The target is a HicB-like antitoxin of toxin-antitoxin system domain-containing protein.

Target sequence: MSLKFTIIYHKESKWYVAFCPDLGVTSQGETLEKAQDNIKEAIELYLEDAPKEEVARFTDTPFVETIEINKV

Starting binder sequence: MKRRLDIIKRHAKEVNKHVDDANEGNIPIIFASFATTVQLYESAVRIAKKEEPLDEEVIKELEEIKKLLDETFEKIVEKAKKL

Computed backbone of the complex, before any changes:
Amino acid sequence: MSLKFTIIYHKESKWYVAFCPDLGVTSQGETLEKAQDNIKEAIELYLEDAPKEEVARFTDTPFVETIEINKV
Amino acid sequence: MKRRLDIIKRHAKEVNKHVDDANEGNIPIIFASFATTVQLYESAVRIAKKEEPLDEEVIKELEEIKKLLDETFEKIVEKAKKL
Repeated sequence: MSLKFTIIYHKESKWYVAFCPDLGVTSQGETLEKAQDNIKEAIELYLEDAPKEEVARFTDTPFVETIEINKV
Repeated sequence: MKRRLDIIKRHAKEVNKHVDDANEGNIPIIFASFATTVQLYESAVRIAKKEEPLDEEVIKELEEIKKLLDETFEKIVEKAKKL
């Protein structure tokens, strides 16, 4: 059984932020690749200390969408 | 344990460095990354306390990381004041 987490990336000025809403974990990196590596490291460390029953539910891929809202 | 502390220290250093490039819009994101790093540090402290003989090298590393996190928090606050 593998766990699946959603990661959202945004570029901020000269660096990238990675956010995992499933766990409330945020990391960053100077490149997108670094941010990807860092969020994986953070999640792995988080899971080592987390009760397995609390994270076991993350087995499905959610539907994800980006929407546009015009300024009002 | 050693690998865990190396990762946490590196993440803390990266947060500290990125404060230099912070702006009003992304200061909350820097705080979020800092909070994650603190959470991982607290987890490492819990794990270390369960190891029967406390390793002196681990204690030293934890103290170094704590100092870095304290300095980083102050740096974030000072940056936010100037924005």

All complexes described here are computer models, and the binding outcomes drawn from them are predictions, not measurements.

## Variant 1

Q: What do Arg4→Tyr in the binder's first helix and Leu40→Phe in its second do?

A: Predicted binding is much weaker than for the parent, the best design so far, which here is the starting binder. Tyr4 still lies against target Leu45 but, being uncharged, loses the salt bridge to target Glu48. Phe40 keeps leucine's partners, target Ala42, Leu45 and Tyr46. Lost charge or added bulk could be responsible, and neither replacement is kept.

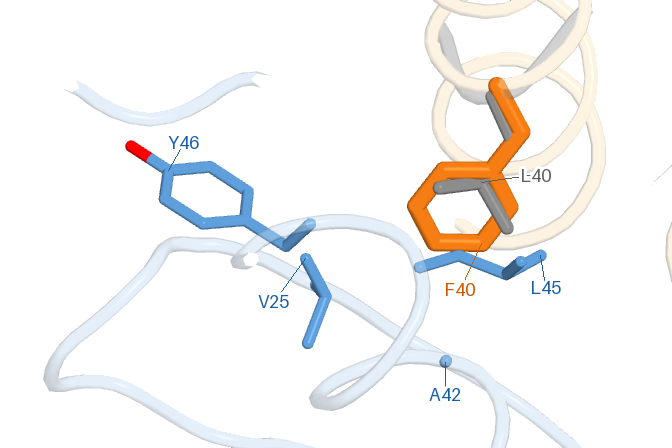
Leu40→Phe beside target Ala42, Leu45 and Tyr46, with the old side chain gray, the new one orange and target residues blue. In every panel, a dashed line is a polar contact in that particular model; some don't hold up in repeat predictions, and the text doesn't count them.

## Variant 2

Q: How does Ser43→Thr, in the binder's second helix, fare?

A: Predicted affinity falls. Serine hydrogen-bonds to target Asp49, whereas threonine only rests against it. Both carry a hydroxyl, so the extra methyl group may hinder the orientation that the bond needs. Ser43 stays.

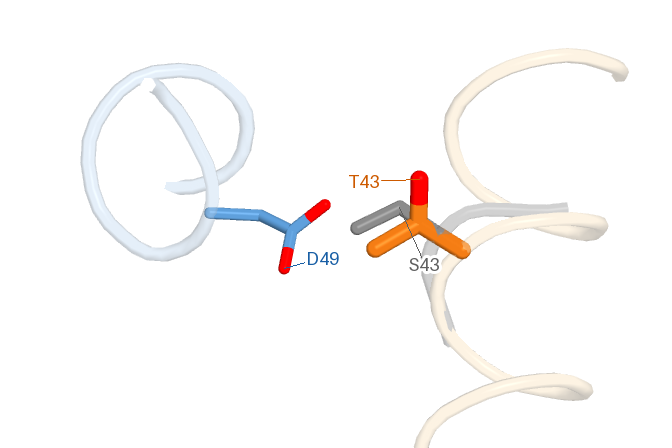
Ser43→Thr next to target Asp49.

## Variant 3

Q: What follows from Arg10→Ile in the first helix with Ile30→Leu in the second?

A: The pair scores below the parent and is dropped. Leu30 meets target Trp15 as isoleucine does, but Ile10 offers nothing in place of arginine's salt bridge to target Glu41. That missing charge pair is a plausible cause, though it is not tested alone.

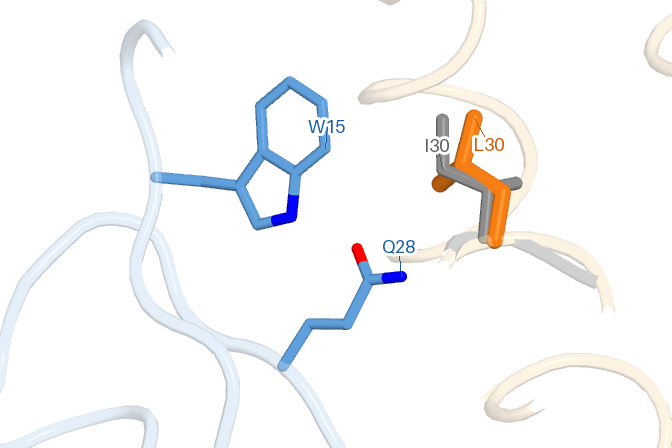
Ile30→Leu near target Trp15 and Gln28.

## Variant 4

Q: What happens with a new leucine in each helix, Ile7→Leu and Ser43→Leu?

A: There is a large predicted loss, and the parent stands. In the parent, Ile7 sits against target Glu41 and Leu45, and Ser43 hydrogen-bonds to target Asp49, which a leucine side chain cannot do. The variant cannot be placed reliably on the target, so its contacts offer no explanation.

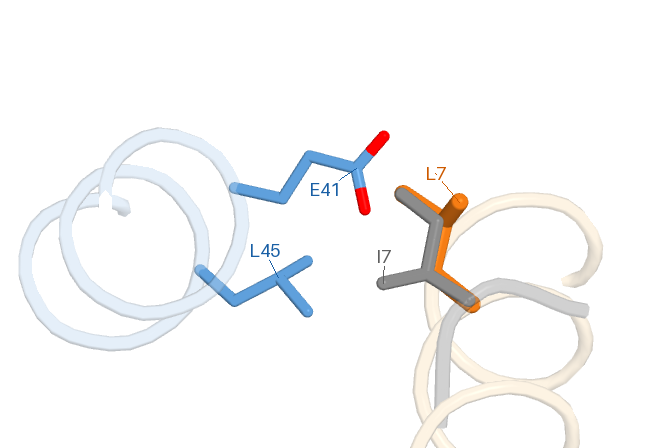
Ile7→Leu with target Glu41 and Leu45.

## Variant 5

Q: How do the shorter side chains of His11→Thr and Glu14→Asp perform in the first helix?

A: Predicted binding is reduced. His11 touches target Asn38 and hydrogen-bonds to target Glu41, while Thr11 has no lasting partner. Asp14 only grazes target Gln28 and Asn38, losing glutamate's hydrogen bond to the latter. Reach probably matters here, and both replacements are discarded.

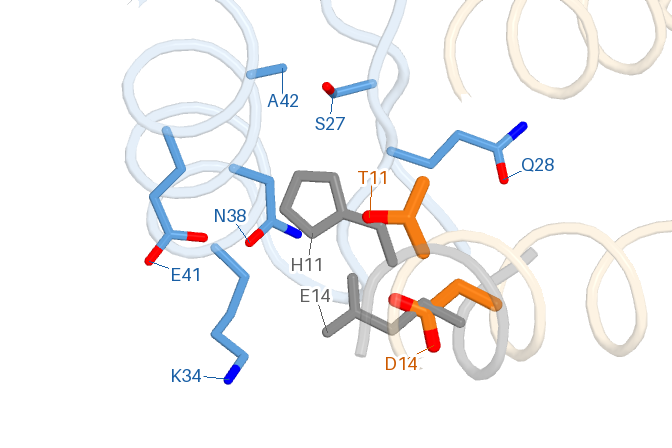
His11→Thr and Glu14→Asp facing target Gln28, Asn38 and Glu41.

## Variant 6

Q: And if His11→Gln accompanies Ser43→Thr?

A: This variant scores below the parent and is set aside. Gln11 trades histidine's bond with target Glu41 for bonds to target Ser27 and the backbone of target Asn38. Thr43 again lacks the hydrogen bond to target Asp49. Since threonine alone brings a predicted loss, glutamine's own effect is unclear.

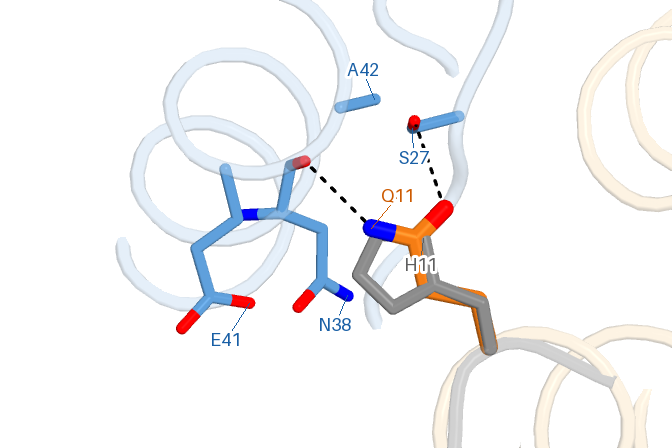
His11→Gln among target Ser27, Asn38 and Glu41.

## Variant 7

Q: What comes of Ile30→Pro and Ser33→Asn, early in the second helix?

A: Predicted binding is weaker, so neither is retained. Asn33 preserves serine's hydrogen bond to target Gln28 and adds others to target Thr26 and the Ser27 backbone. Pro30, however, gives up isoleucine's contact with target Trp15 and may disturb the helix. Extra hydrogen bonds do not guarantee a predicted gain.

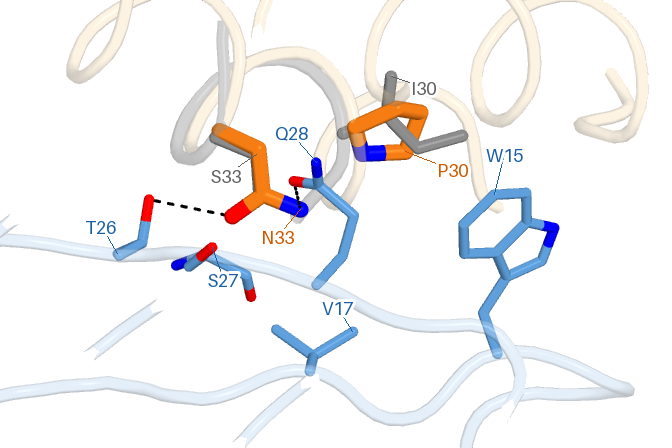
Ser33→Asn and Ile30→Pro with target Trp15, Thr26, Ser27 and Gln28.

## Variant 8

Q: What is the effect of His18→Ala in the first helix?

A: Predicted binding is essentially unchanged, and the parent is kept. His18 contacts target Trp15, Gln28 and Gly29, hydrogen-bonding to the glutamine, while alanine reaches only the tryptophan. The ring's interactions apparently bring little net benefit in this setting.

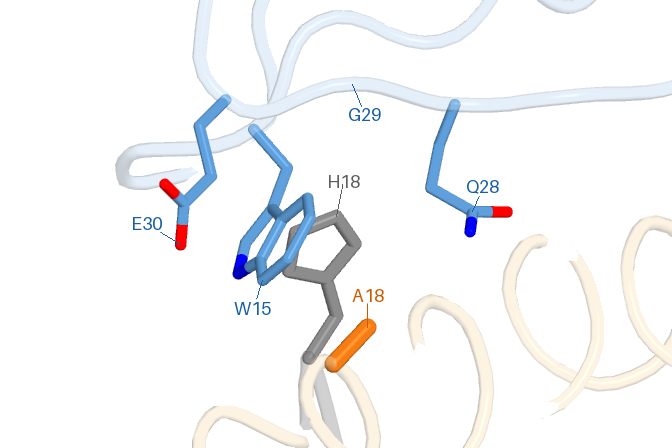
His18→Ala beside target Trp15, Gln28 and Gly29.

## Variant 9

Q: How does an amide, Ser43→Asn, compare with the hydroxyl?

A: It brings a predicted loss and is not adopted. Like threonine, asparagine touches target Asp49 without serine's hydrogen bond. No other contact changes, which suggests that this site needs a particular bonding geometry as well as polarity.

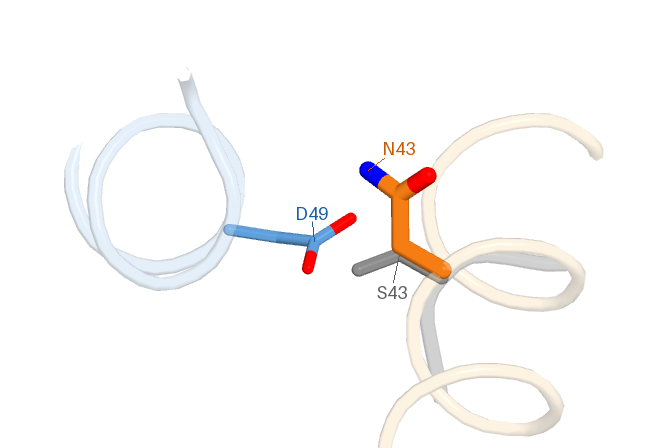
Ser43→Asn opposite target Asp49.

## Variant 10

Q: Where do Thr36→Ile and Gln39→Asn, midway along the second helix, leave the design?

A: Predicted affinity falls sharply, and both are rejected. Ile36 still touches target Val25 but has no hydroxyl to bond with the backbone of target Thr26. The shorter Asn39 hardly reaches target Tyr46, against which glutamine rests. An unsatisfied backbone group on the target strand could be costly, although either replacement may contribute.

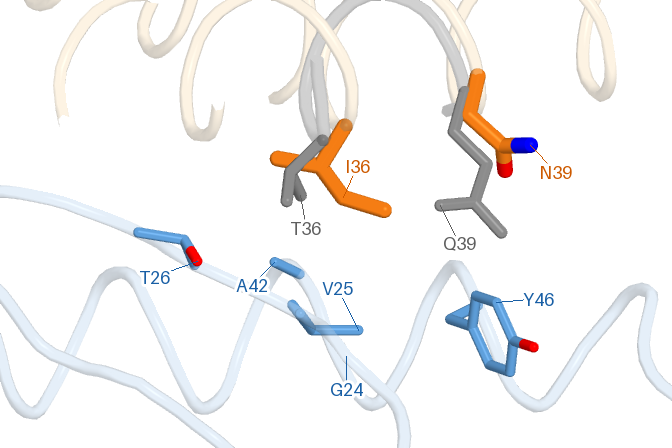
Thr36→Ile and Gln39→Asn near target Val25, Thr26 and Tyr46.

## Variant 11

Q: What about Ile7→Gln and Asp21→Val, toward opposite ends of the first helix?

A: The variant scores far below the parent and goes no further. It removes both the hydrophobic side chain lying on target Leu45 and the charge that pairs with target Lys14. Either could matter, but the modeled complex is too uncertain to show what the new residues do.

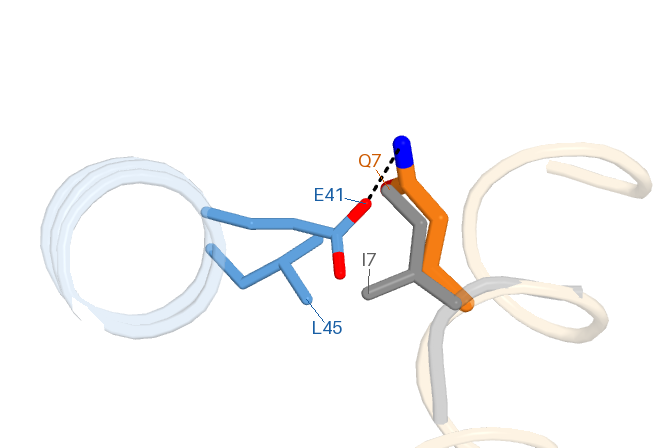
Ile7→Gln with target Glu41 and Leu45.

## Variant 12

Q: What results from Arg10→Asn together with Ile47→Arg, late in the second helix?

A: Predicted binding is reduced. Whereas Ile47 only brushes target Asp49, Arg47 forms a salt bridge with it and bonds to the backbone of target Glu48. Meanwhile, Asn10 loses the bridge to target Glu41, and binder His11 loses its hydrogen bond there. Those losses may outweigh the additions, and the parent remains.

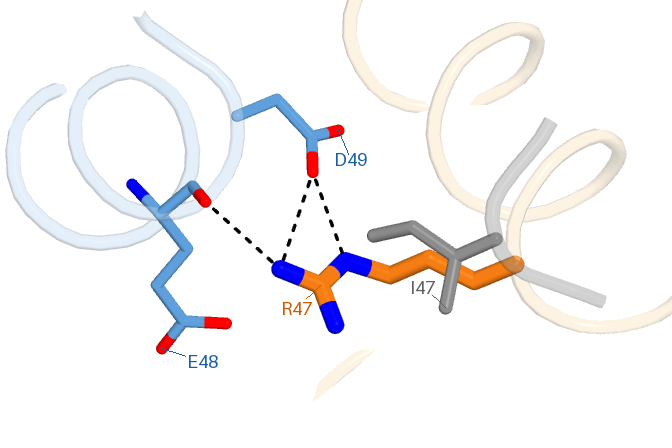
Ile47→Arg beside target Glu48 and Asp49.

## Variant 13

Q: How does the first helix take Ile7→His and Glu14→Lys?

A: Predicted affinity falls, so the pair is left behind. His7 keeps isoleucine's partners, touches target Ala42 and hydrogen-bonds to target Glu41, while binder His11 loses its bond to that glutamate. Lys14 bonds through its backbone to target Gln28 but lacks Glu14's link to target Asn38. The new bonds may simply be poor substitutes.

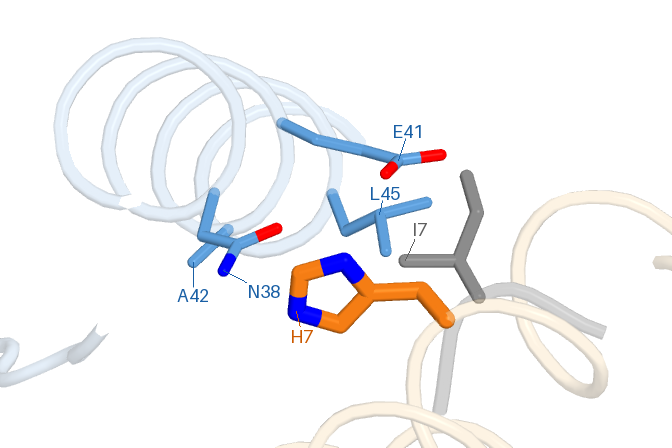
Ile7→His among target Glu41, Ala42 and Leu45.

## Variant 14

Q: What do the larger side chains of Glu14→Arg and Ser33→Tyr bring?

A: The result is a predicted loss, and neither carries forward. Arg14 maintains a hydrogen bond to target Asn38. Tyr33 lies against target Thr26 and Gln28 without serine's hydrogen bond, and binder Asn26 and Ile30 leave target Trp15. The ring may be too bulky, though its effect is not isolated.

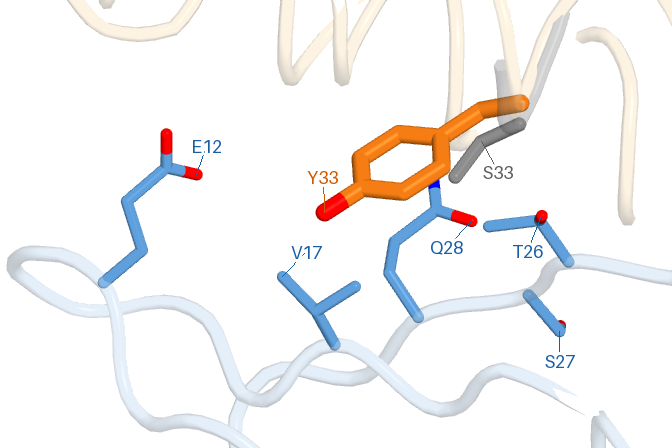
Ser33→Tyr near target Thr26, Ser27 and Gln28.

## Variant 15

Q: How do Arg4→Leu in the first helix and Ile29→Val in the second compare with the parent?

A: Predicted binding is greatly reduced, and the parent holds. Leucine cannot reproduce Arg4's salt bridge to target Glu48, and valine shortens a side chain that meets target Glu12, Trp15 and Val17. No dependable arrangement of the complex emerges, so the cause stays open.

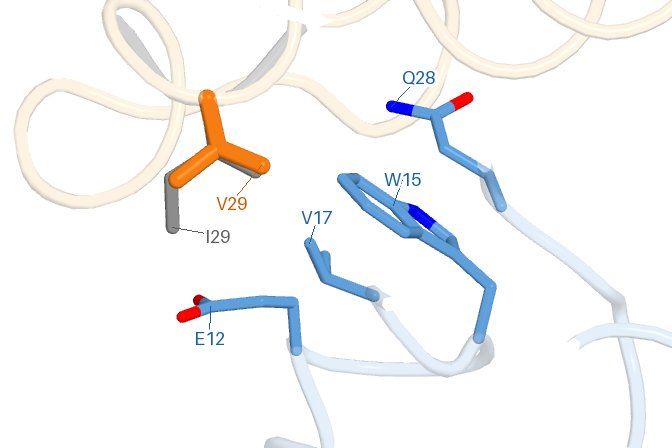
Ile29→Val with target Glu12, Trp15 and Val17.

## Variant 16

Q: What happens when Ile8→Trp in the first helix joins Leu40→Met?

A: Predicted binding is weaker, and both are dropped. Trp8 settles against target Leu45, which isoleucine scarcely reaches. Met40 merely skims target Ala42, giving up leucine's fit against target Ala42, Leu45 and Tyr46. Poorer coverage of this hydrophobic patch may explain the result.

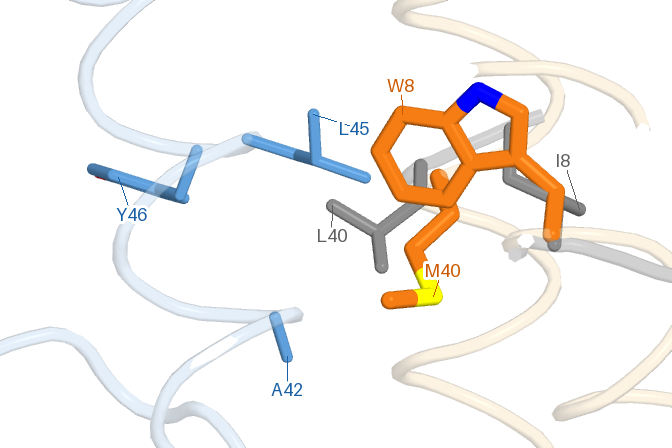
Leu40→Met and Ile8→Trp around target Ala42, Leu45 and Tyr46.

## Variant 17

Q: What follows from Val15→His in the first helix and Thr37→Ile in the second?

A: Predicted binding is improved, and this variant becomes the parent. His15 rests against target Gln28, which valine only grazes. Nearby, binder His18 moves its hydrogen bond from target Gln28 to target Glu12, and binder Asp21 gains one to target Trp15. Position 37 has no stable target contact before or after, so any help from isoleucine is presumably indirect, perhaps through the binder's fold. The credit cannot be divided.

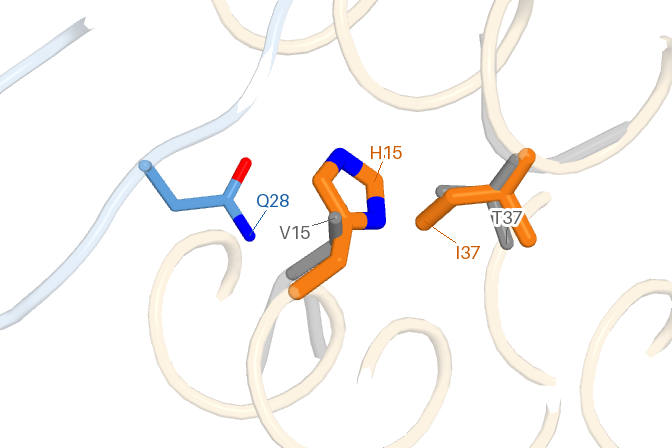
Val15→His and Thr37→Ile with target Gln28.

## Variant 18

Q: On this parent, what do His18→Ala and Ile29→Ser do?

A: Predicted affinity rises, and both pass into the parent. Ala18 stays against target Trp15 but gives up histidine's contacts with target Glu12 and Gln28. Ser29 retains isoleucine's contact with target Val17 and makes its own hydrogen bond to target Glu12. A hydroxyl plausibly suits that carboxylate, but His18→Ala is tested alone only on an earlier parent, so serine cannot take sole credit.

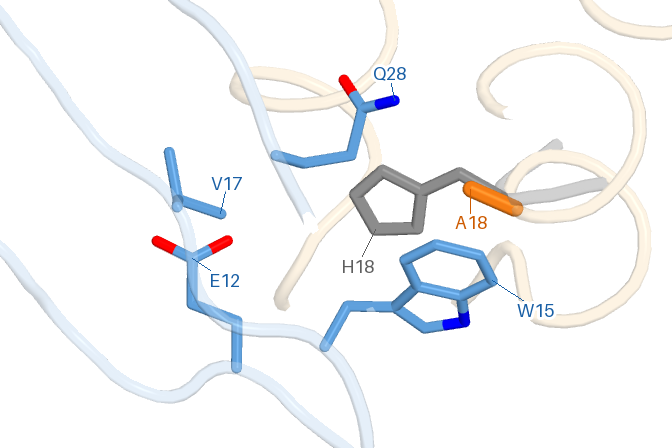
His18→Ala near target Glu12, Trp15 and Gln28.

## Variant 19

Q: How does Ser33→Val in the second helix fare?

A: Predicted binding is stronger, and valine is kept. Serine's hydrogen bond to target Gln28 gives way to packing along target Thr26, Ser27 and Gln28. A compact nonpolar group seems to fill the space over this strand well. Polar asparagine and bulky tyrosine may fit less comfortably, though each appears only alongside another replacement.

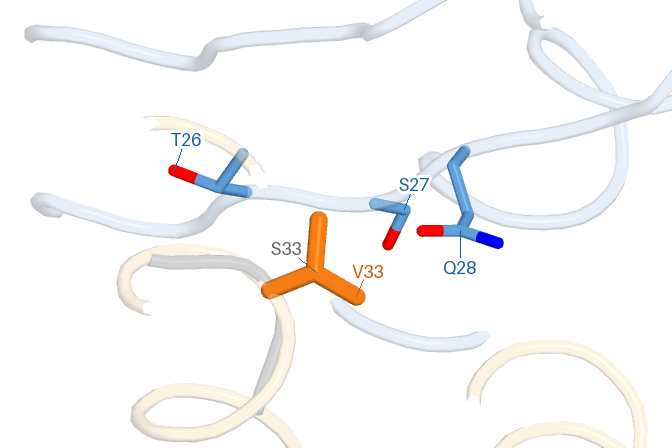
Ser33→Val against target Thr26, Ser27 and Gln28.

## The resulting design

Variant 19 is the best overall, with predicted binding far stronger than the starting binder's. It carries Val15→His, His18→Ala, Ile29→Ser, Ser33→Val and Thr37→Ile.

Final binder sequence: MKRRLDIIKRHAKEHNKAVDDANEGNIPSIFAVFATIVQLYESAVRIAKKEEPLDEEVIKELEEIKKLLDETFEKIVEKAKKL

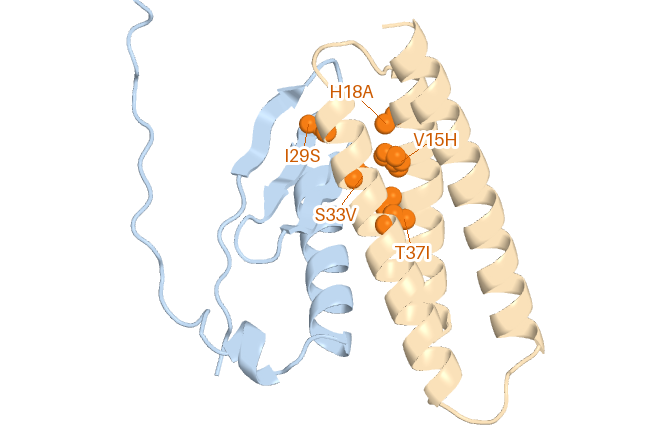
The whole final complex, with the target pale blue, the binder pale orange and side chains that differ from the start as orange spheres.

## What this target wants

Along the target's helix, the predictions favor hydrophobic packing bordered by charge pairs. Binder Ile7 and Leu40 cover the area around target Leu45, and binder Gln39 meets target Tyr46. Binder arginines 3, 4, 10 and 46 pair with target Glu44, Glu48, Glu41 and Asp49, respectively. Binder His11 and Glu14 have the reach to hydrogen-bond with target Glu41 and Asn38, and at position 43, serine scores above threonine or asparagine.

Over the target's strands, the predictions favor mostly compact binder side chains: nonpolar Val33, the only gain traced to a single replacement, with hydroxyls at Ser29 and Thr36 and just alanine at position 18. Binder His15 lies against target Gln28, and binder Asp21 links to target Lys14 and Trp15.

The predictions argue against removing the binder's salt bridges, shortening positions 11, 14 and 39, replacing Ile7 or Leu40, or losing the Thr36 hydroxyl, although these cautions all come from paired replacements. New contacts often fail to yield a predicted gain when established ones are lost in the same step.